User: How can a small helical binder grip a site where charged side chains surround a few greasy ones? The target is the putative damage-inducible protein DinB from Aquimarina.

Target: MNIKDSIKKYDEVFEGEPWFGISMLKSLEHIPILFWDKKPNKVSHSISELVYHLIDWRGFVIEKLKGNKAFDIELNSEKDWRKDVSIQNEKEKKKILEELIETQNIICELLLAKPNSWLNEQVAGRQYRNEYMISGVIQHDIYHLGQINMVYSQLK

Starting minibinder: MSIDVLLKLVKEYGEEDPEYVADLIQRYISYHPDDSPNIRKFKDVNFKGLSYEELLEIVKEMKQ

Co-folded model of the target and the binder:
């Protein structure tokens, strides 16, 4: 998978027409704000929590695309899952979706600047290659899109 | 996707994959018809079959 294919696949999942159905952005836009802070049970994440989690891990990818060796997100920390997340109205929903879209724009711009050979190089400060990370962030979007849709189905 | 990212994708991939770029332009217009005054004028254009140069000039104009 080269840089072009990575951008195309990521864009397809995020706001295009993925083979499996409805893209991330269309799904989030469709879900009424009423359901965003609700949890279907005590152990599930809310849609609001999942959206912040996506933004923060996209932030990790952005820092690694910039070559930040030291940047890390400690698993199960507040950087992994923010506490006390709330998105209360359509204005706040629009703002957070604009933040998510901005991460997509930044990742696309940074990838456009990389040669295909960069995909075979190690991620700054990690023991795995950039191709693994870029494939992983696309898979991460799909994984959590499935959770977002399931949470909505259980709440509505 | 921003208009700036769309323009970069057109410049990078428009010659080798004009159908992909045409699809991106069509989608951008559908989702952002009011982001600038020059976007709506292209809402009825069939972008498939346009040359790289035509696609590039359209996106440049949409950015104005």
């Amino acid at each position: 998978m080269n840089i072009k294919d990575s951008i195309k696949k990521y864009d397809e999942v995020f706001e295009g027409e993925p083979w499996f159905g409805i893209s991330m952005l269309k799904s989030l836009e469709h879900i009424p704000i009423l359901f965003w802070d609700k949890k279907p049970n005590k152990v599930s994440h809310s849609i609001s929590e999942l959206v912040y989690h996506l933004i923060d891990w996209r932030g990790f990818v952005i820092e690694k695309l910039k070559g930040n060796k030291a940047f890390d997100i400690e698993l199960n920390s507040e950087k992994d899952w923010r506490k006390d997340v709330s998105i209360q109205n359509e204005k706040e929903k629009k703002k957070i979706l604009e933040e998510l879209i901005e991460t997509q724009n930044i990742i696309c711009e940074l990838l456009l600047a990389k040669p295909n050979s960069w995909l075979n190089e190690q991620v700054a400060g990690r023991q795995y290659r950039n191709e693994y990370m870029i494939s992983g962030v696309i898979q991460h979007d799909i994984y959590h899109l499935g959770q977002i849709n399931m949470v909505y189905s259980q709440l509505k | 996707m921003s208009i700036d990212v769309l323009l970069k994708l057109v410049k990078e991939y428009g010659e080798e994959d004009p159908e992909y770029v045409a699809d991106l332009i069509q989608r951008y217009i559908s989702y952002h018809p009011d982001d600038s005054p020059n976007i709506r004028k292209f809402k009825d254009v069939n972008f498939k079959g346009l040359s790289y140069e035509e696609l590039l000039e359209i996106v440049k104009e949409m950015k104005q």

Reply: It has to cover nonpolar surface while leaving nearby charges with partners or water. Initially, the binder's first helix lies against target Cys108 and Leu112, and its second against target Lys8 and Asp11. Every structure and binding effect here is computed, with no experimental measurement behind it. Each trial makes substitutions in the template, the best binder so far.

User: What does Arg27Asn do?

Reply: It is predicted to strengthen binding and becomes the template. On the binder's second helix, arginine forms a salt bridge with target Asp11, whereas asparagine hydrogen-bonds to it and packs against it. Binder Leu9 also gains target Ile7, so the shorter side chain may let the helices settle better.

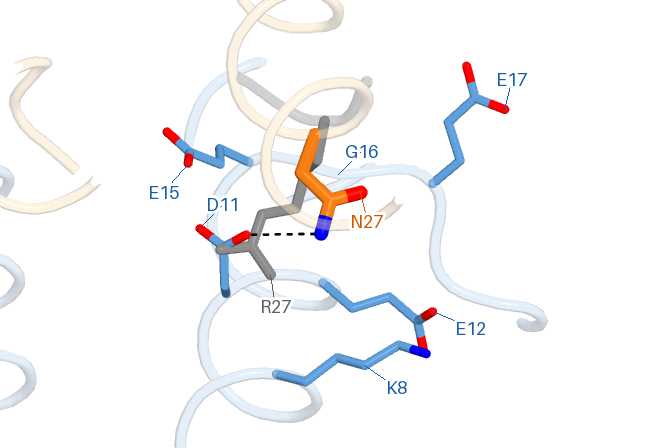
Arg27Asn near target Asp11, Glu15 and Gly16, with the old side chain gray, the new one orange and target residues blue. These views use one predicted model apiece and draw its polar contacts as dashes; the text counts only contacts that most of the models share.

User: And Met1Phe+Asp34Thr?

Reply: The predicted effect is positive, and both are carried forward. Phe1, at the binder's tip, keeps methionine's contacts with target Asp11 and Glu15 and adds a backbone hydrogen bond to Asp11. Loop position 34 has no lasting target contact either way. That points toward phenylalanine, though the pair does not separate their effects.

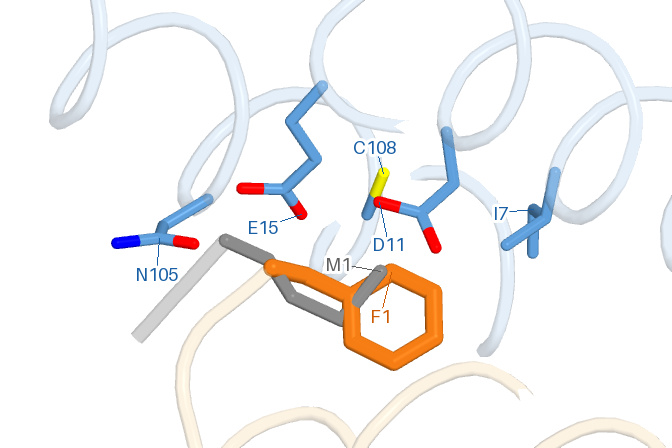
Met1Phe beside target Ile7, Asp11 and Glu15.

User: What about Tyr13Met?

Reply: It is predicted to bind far more weakly. Tyrosine, in the first helix, rests against target Lys4. Methionine also reaches target Ile7 and Lys8, but the binder shifts and its Leu9 loses Ile7. The rigid ring may help hold the original alignment.

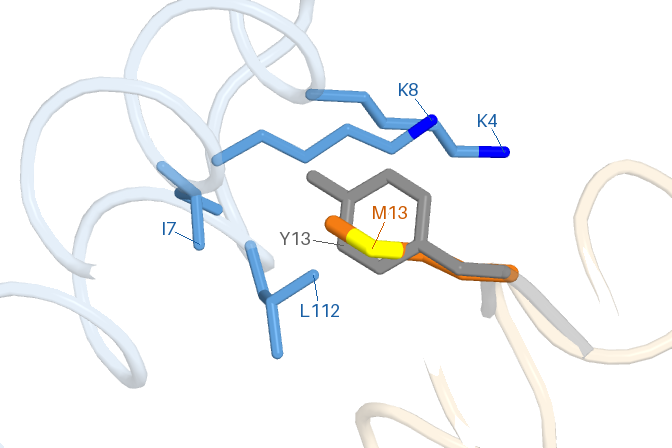
Tyr13Met with target Lys4, Ile7 and Lys8.

User: How does Leu9Lys fare?

Reply: It scores far below the template. Leucine, also in the first helix, touches target Ile7 and Leu112, and with lysine no reliable binding arrangement emerges. Burying a charge between those hydrocarbon side chains is probably costly.

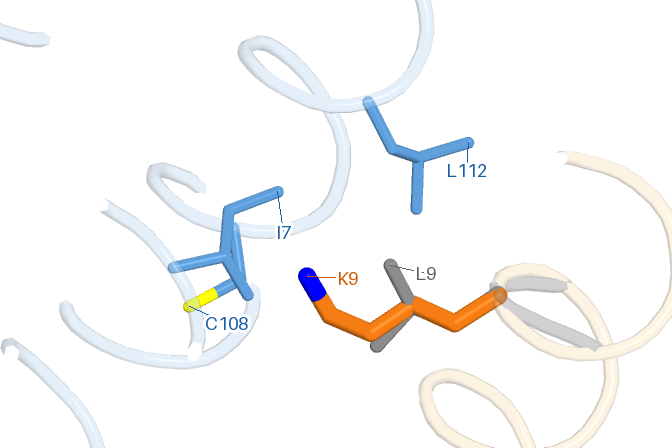
Leu9Lys, overlaid on the earlier pose, near target Ile7, Cys108 and Leu112.

User: What happens with Phe1Ala?

Reply: The predicted effect is strongly negative. Alanine keeps the backbone hydrogen bond to target Glu15 but neither bonds to nor packs against Asp11. Since binder Thr34 is still present, the side chain at position 1 evidently matters, perhaps by positioning the backbone.

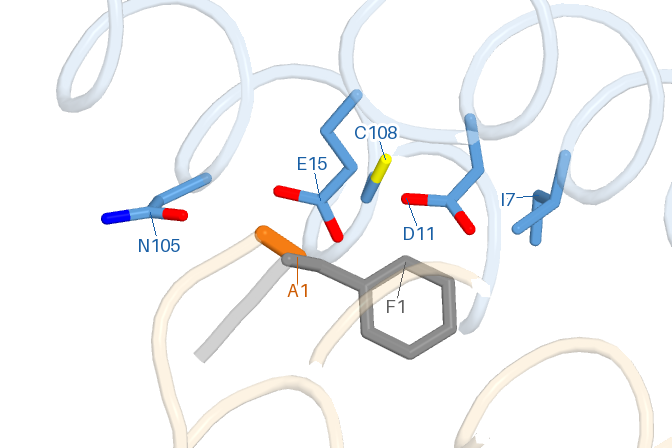
Phe1Ala near target Asp11 and Glu15.

User: And Ser2Val, next door?

Reply: It is predicted to destabilize the complex greatly. Valine retains serine's backbone hydrogen bond to target Asn105 and adds packing there, but binder Phe1 loses its bond to target Asp11. A branched side chain may distort this terminal loop.

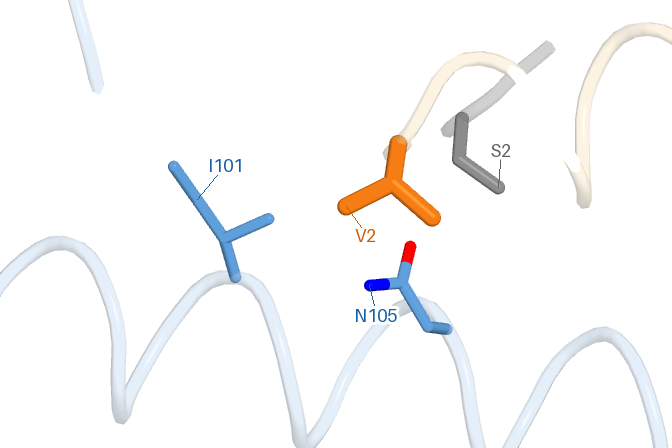
Ser2Val beside target Ile101 and Asn105.

User: What does Glu12Asp do?

Reply: It is predicted to weaken binding. Glutamate, on the first helix, lies against target Leu112, which aspartate only grazes. The charge is unchanged, so the lost methylene probably matters, although aspartate is also a poorer helix former.

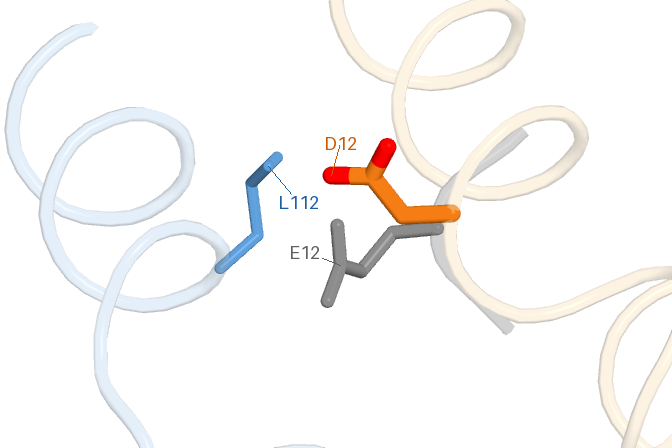
Glu12Asp next to target Leu112.

User: How about Leu9Phe+Glu12Lys?

Reply: The pair scores far below the template. Both original residues touch target Leu112, and the variant cannot be placed with confidence. The ring might crowd the site, or the charge reversal might be unfavorable, but neither is isolated.

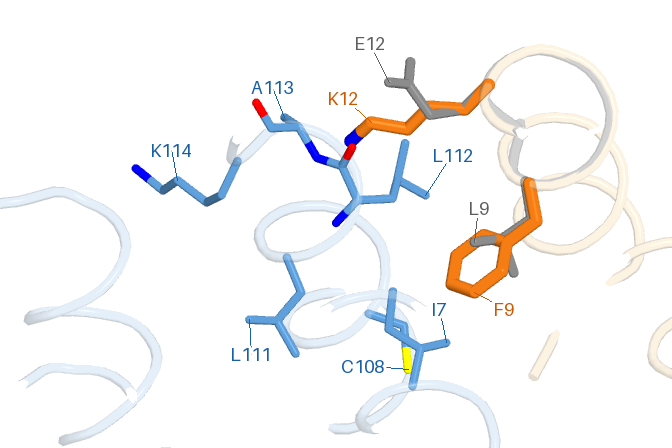
Leu9Phe+Glu12Lys, overlaid on the earlier pose, near target Ile7, Cys108 and Leu112.

User: And Phe1His+Asp17Gly?

Reply: The predicted effect is strongly negative, with no dependable pose. The template uses Phe1 at target Asp11 and Glu15, and loop residue Asp17 in a salt bridge with target Lys4. Glycine cannot make that bridge, but either substitution could be responsible.

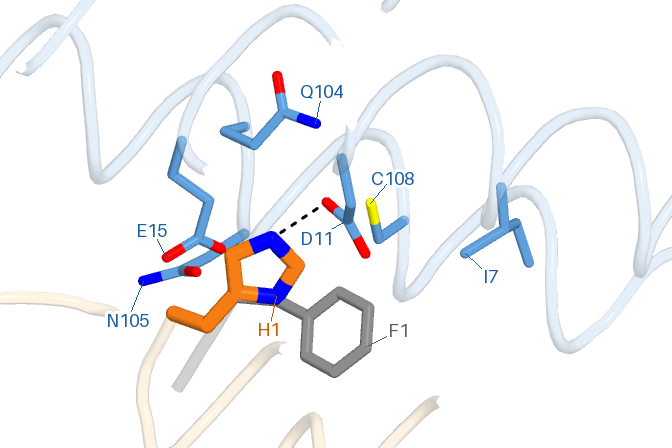
Phe1His, from this pair, near target Asp11, Glu15 and Cys108.

User: What about Leu9Met?

Reply: It scores about level with the template, so leucine stays. Methionine touches the same target residues, Ile7 and Leu112, although binder Glu12 slips off Leu112. Similar size and hydrophobicity seem sufficient here.

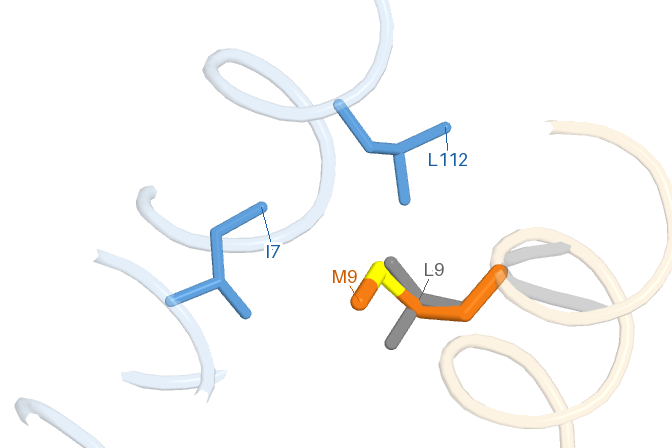
Leu9Met with target Ile7 and Leu112.

User: What comes of Asp23Leu+His32Arg?

Reply: This variant is predicted to bind more weakly. On the second helix, Leu23 replaces a salt bridge to target Lys8 with simple packing. In the following loop, Arg32 turns a hydrogen bond to target Glu15 into a salt bridge. The new charge pair may not repay the lost one, though their separate effects are unknown.

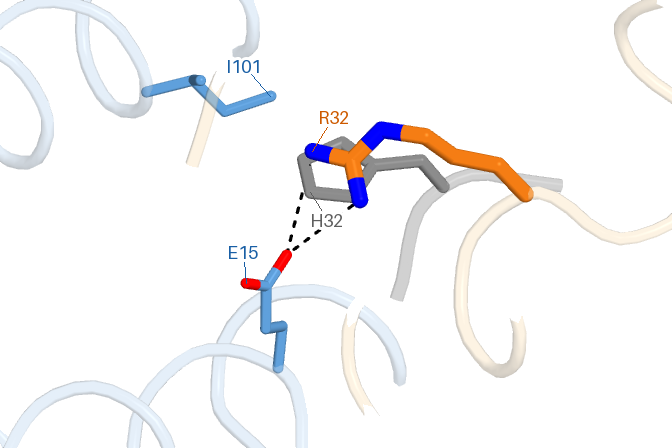
His32Arg near target Glu15 and Ile101.

User: And Phe1His alone?

Reply: It is predicted to weaken binding greatly, even with binder Asp17 intact. Histidine hydrogen-bonds to target Asp11 and touches Gln104 and Cys108, but the backbone bond to target Glu15 disappears and the binder moves. A smaller, polar ring apparently cannot stand in for phenylalanine.

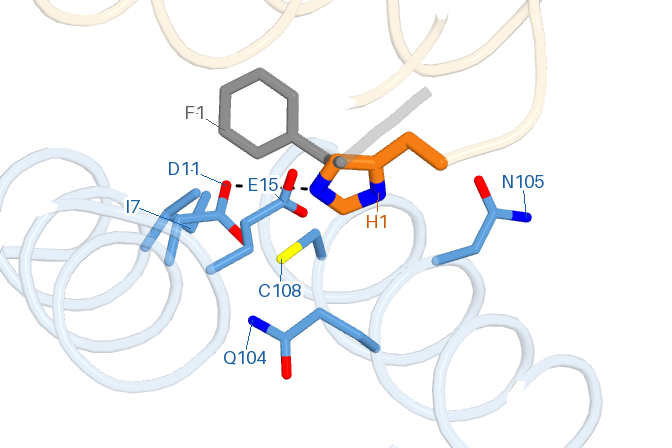
Phe1His among target Asp11, Gln104 and Cys108.

User: What does Phe1Trp do?

Reply: Its predicted effect is strongly negative. Tryptophan spreads over target Ile7, Asp11, Gln104 and Cys108 and keeps the backbone bond to Glu15, but loses the one to Asp11. Binder Lys8 also stops packing against target Glu109 and Leu112. The larger ring may gain its contacts at its neighbors' expense.

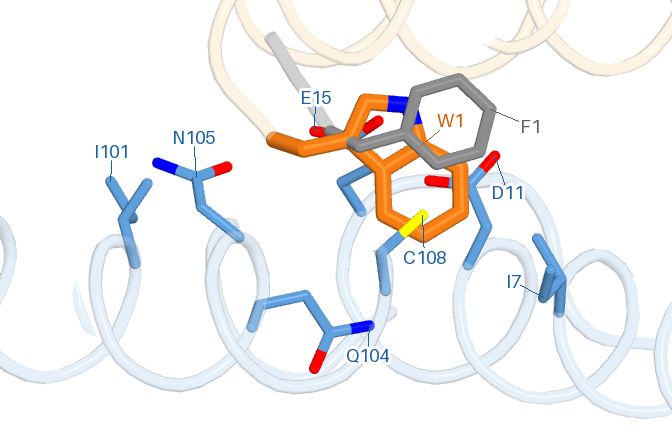
Phe1Trp among target Ile7, Asp11, Gln104 and Cys108.

User: How does Asp23Arg fare?

Reply: It is predicted to destabilize the complex severely. Aspartate pairs with target Lys8, whereas arginine pairs with target Glu12 and touches Gly16. The binder shifts, and its Phe1 loses the backbone bonds to target Asp11 and Glu15. Reversing the charge seems to pull the helix out of register.

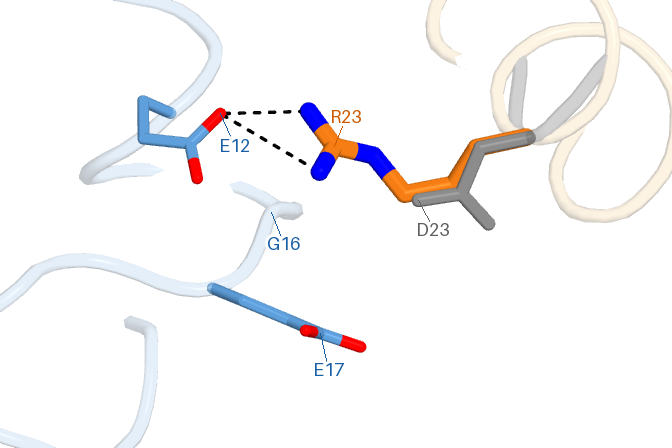
Asp23Arg near target Glu12, Gly16 and Glu17.

User: And Phe1Lys+Leu9Val?

Reply: Together they score far below the template. Lys1 forms salt bridges with target Asp11 and Glu15 in place of the backbone bonds, while Val9 loses target Ile7 and only skims Cys108 and Leu112. The pose changes too. The added charge pairs do not rescue it, and either substitution may be responsible.

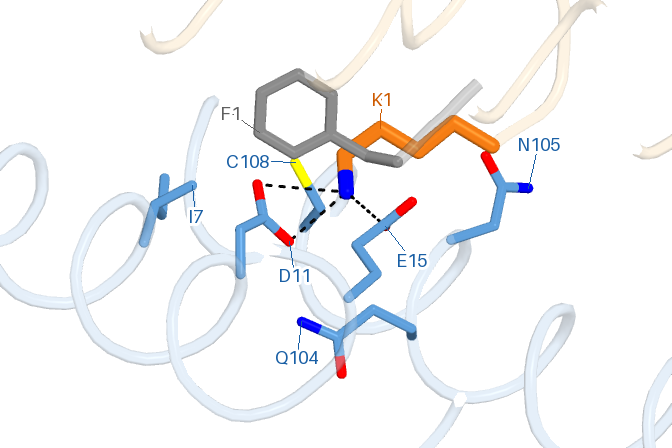
Phe1Lys near target Asp11, Glu15 and Cys108.

User: What about Ser2Leu+Tyr13Glu?

Reply: The predicted effect is strongly negative. Ser2 normally bonds through its backbone to target Asn105, and Tyr13 rests on target Lys4, but this variant has no trustworthy pose to compare. Both positions also fare poorly with other single substitutions, so the cause is unresolved.

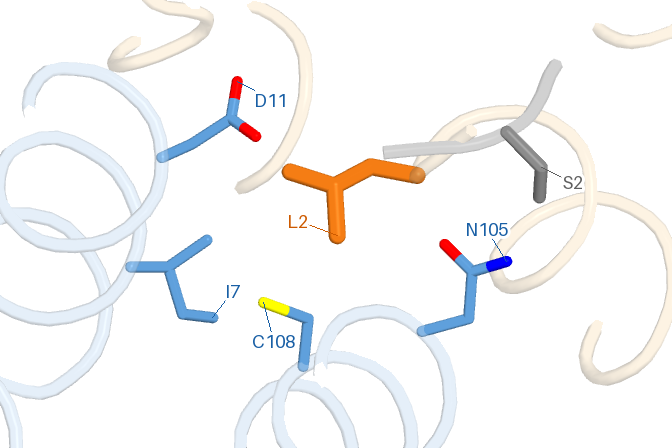
Ser2Leu near target Asp11, Asn105 and Cys108.

User: Which design is best overall?

Reply: The one carrying Met1Phe+Arg27Asn+Asp34Thr. It is predicted to bind far more tightly than the start, with a confidently modelled interface.

Final minibinder: FSIDVLLKLVKEYGEEDPEYVADLIQNYISYHPTDSPNIRKFKDVNFKGLSYEELLEIVKEMKQ

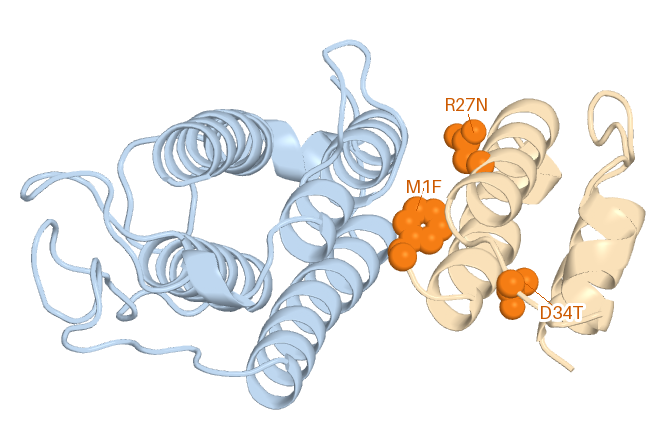
The final complex, with the target pale blue, the binder pale orange and side chains that differ from the start as orange spheres.

User: So what does this target want from a binder?

Reply: The predictions favor phenylalanine at binder position 1, with its backbone bonded to target Asp11 and Glu15, followed by a small serine at target Asn105. Along the first helix, they favor leucine or methionine at 9 against target Ile7 and Leu112, glutamate over aspartate at 12 to reach Leu112, and tyrosine at 13 against target Lys4. On the second helix, they favor aspartate at 23 opposite target Lys8, and asparagine over arginine at 27.

Salt bridges from binder Lys8 to target Glu109 and from binder Asp17 to target Lys4 also span the modelled interface, though neither is tested alone. The predictions argue against a charge at 9, a positive residue at 23, branching at 2, and a tiny, polar or oversized side chain at 1. Extra contacts tend not to pay when they displace the existing ones.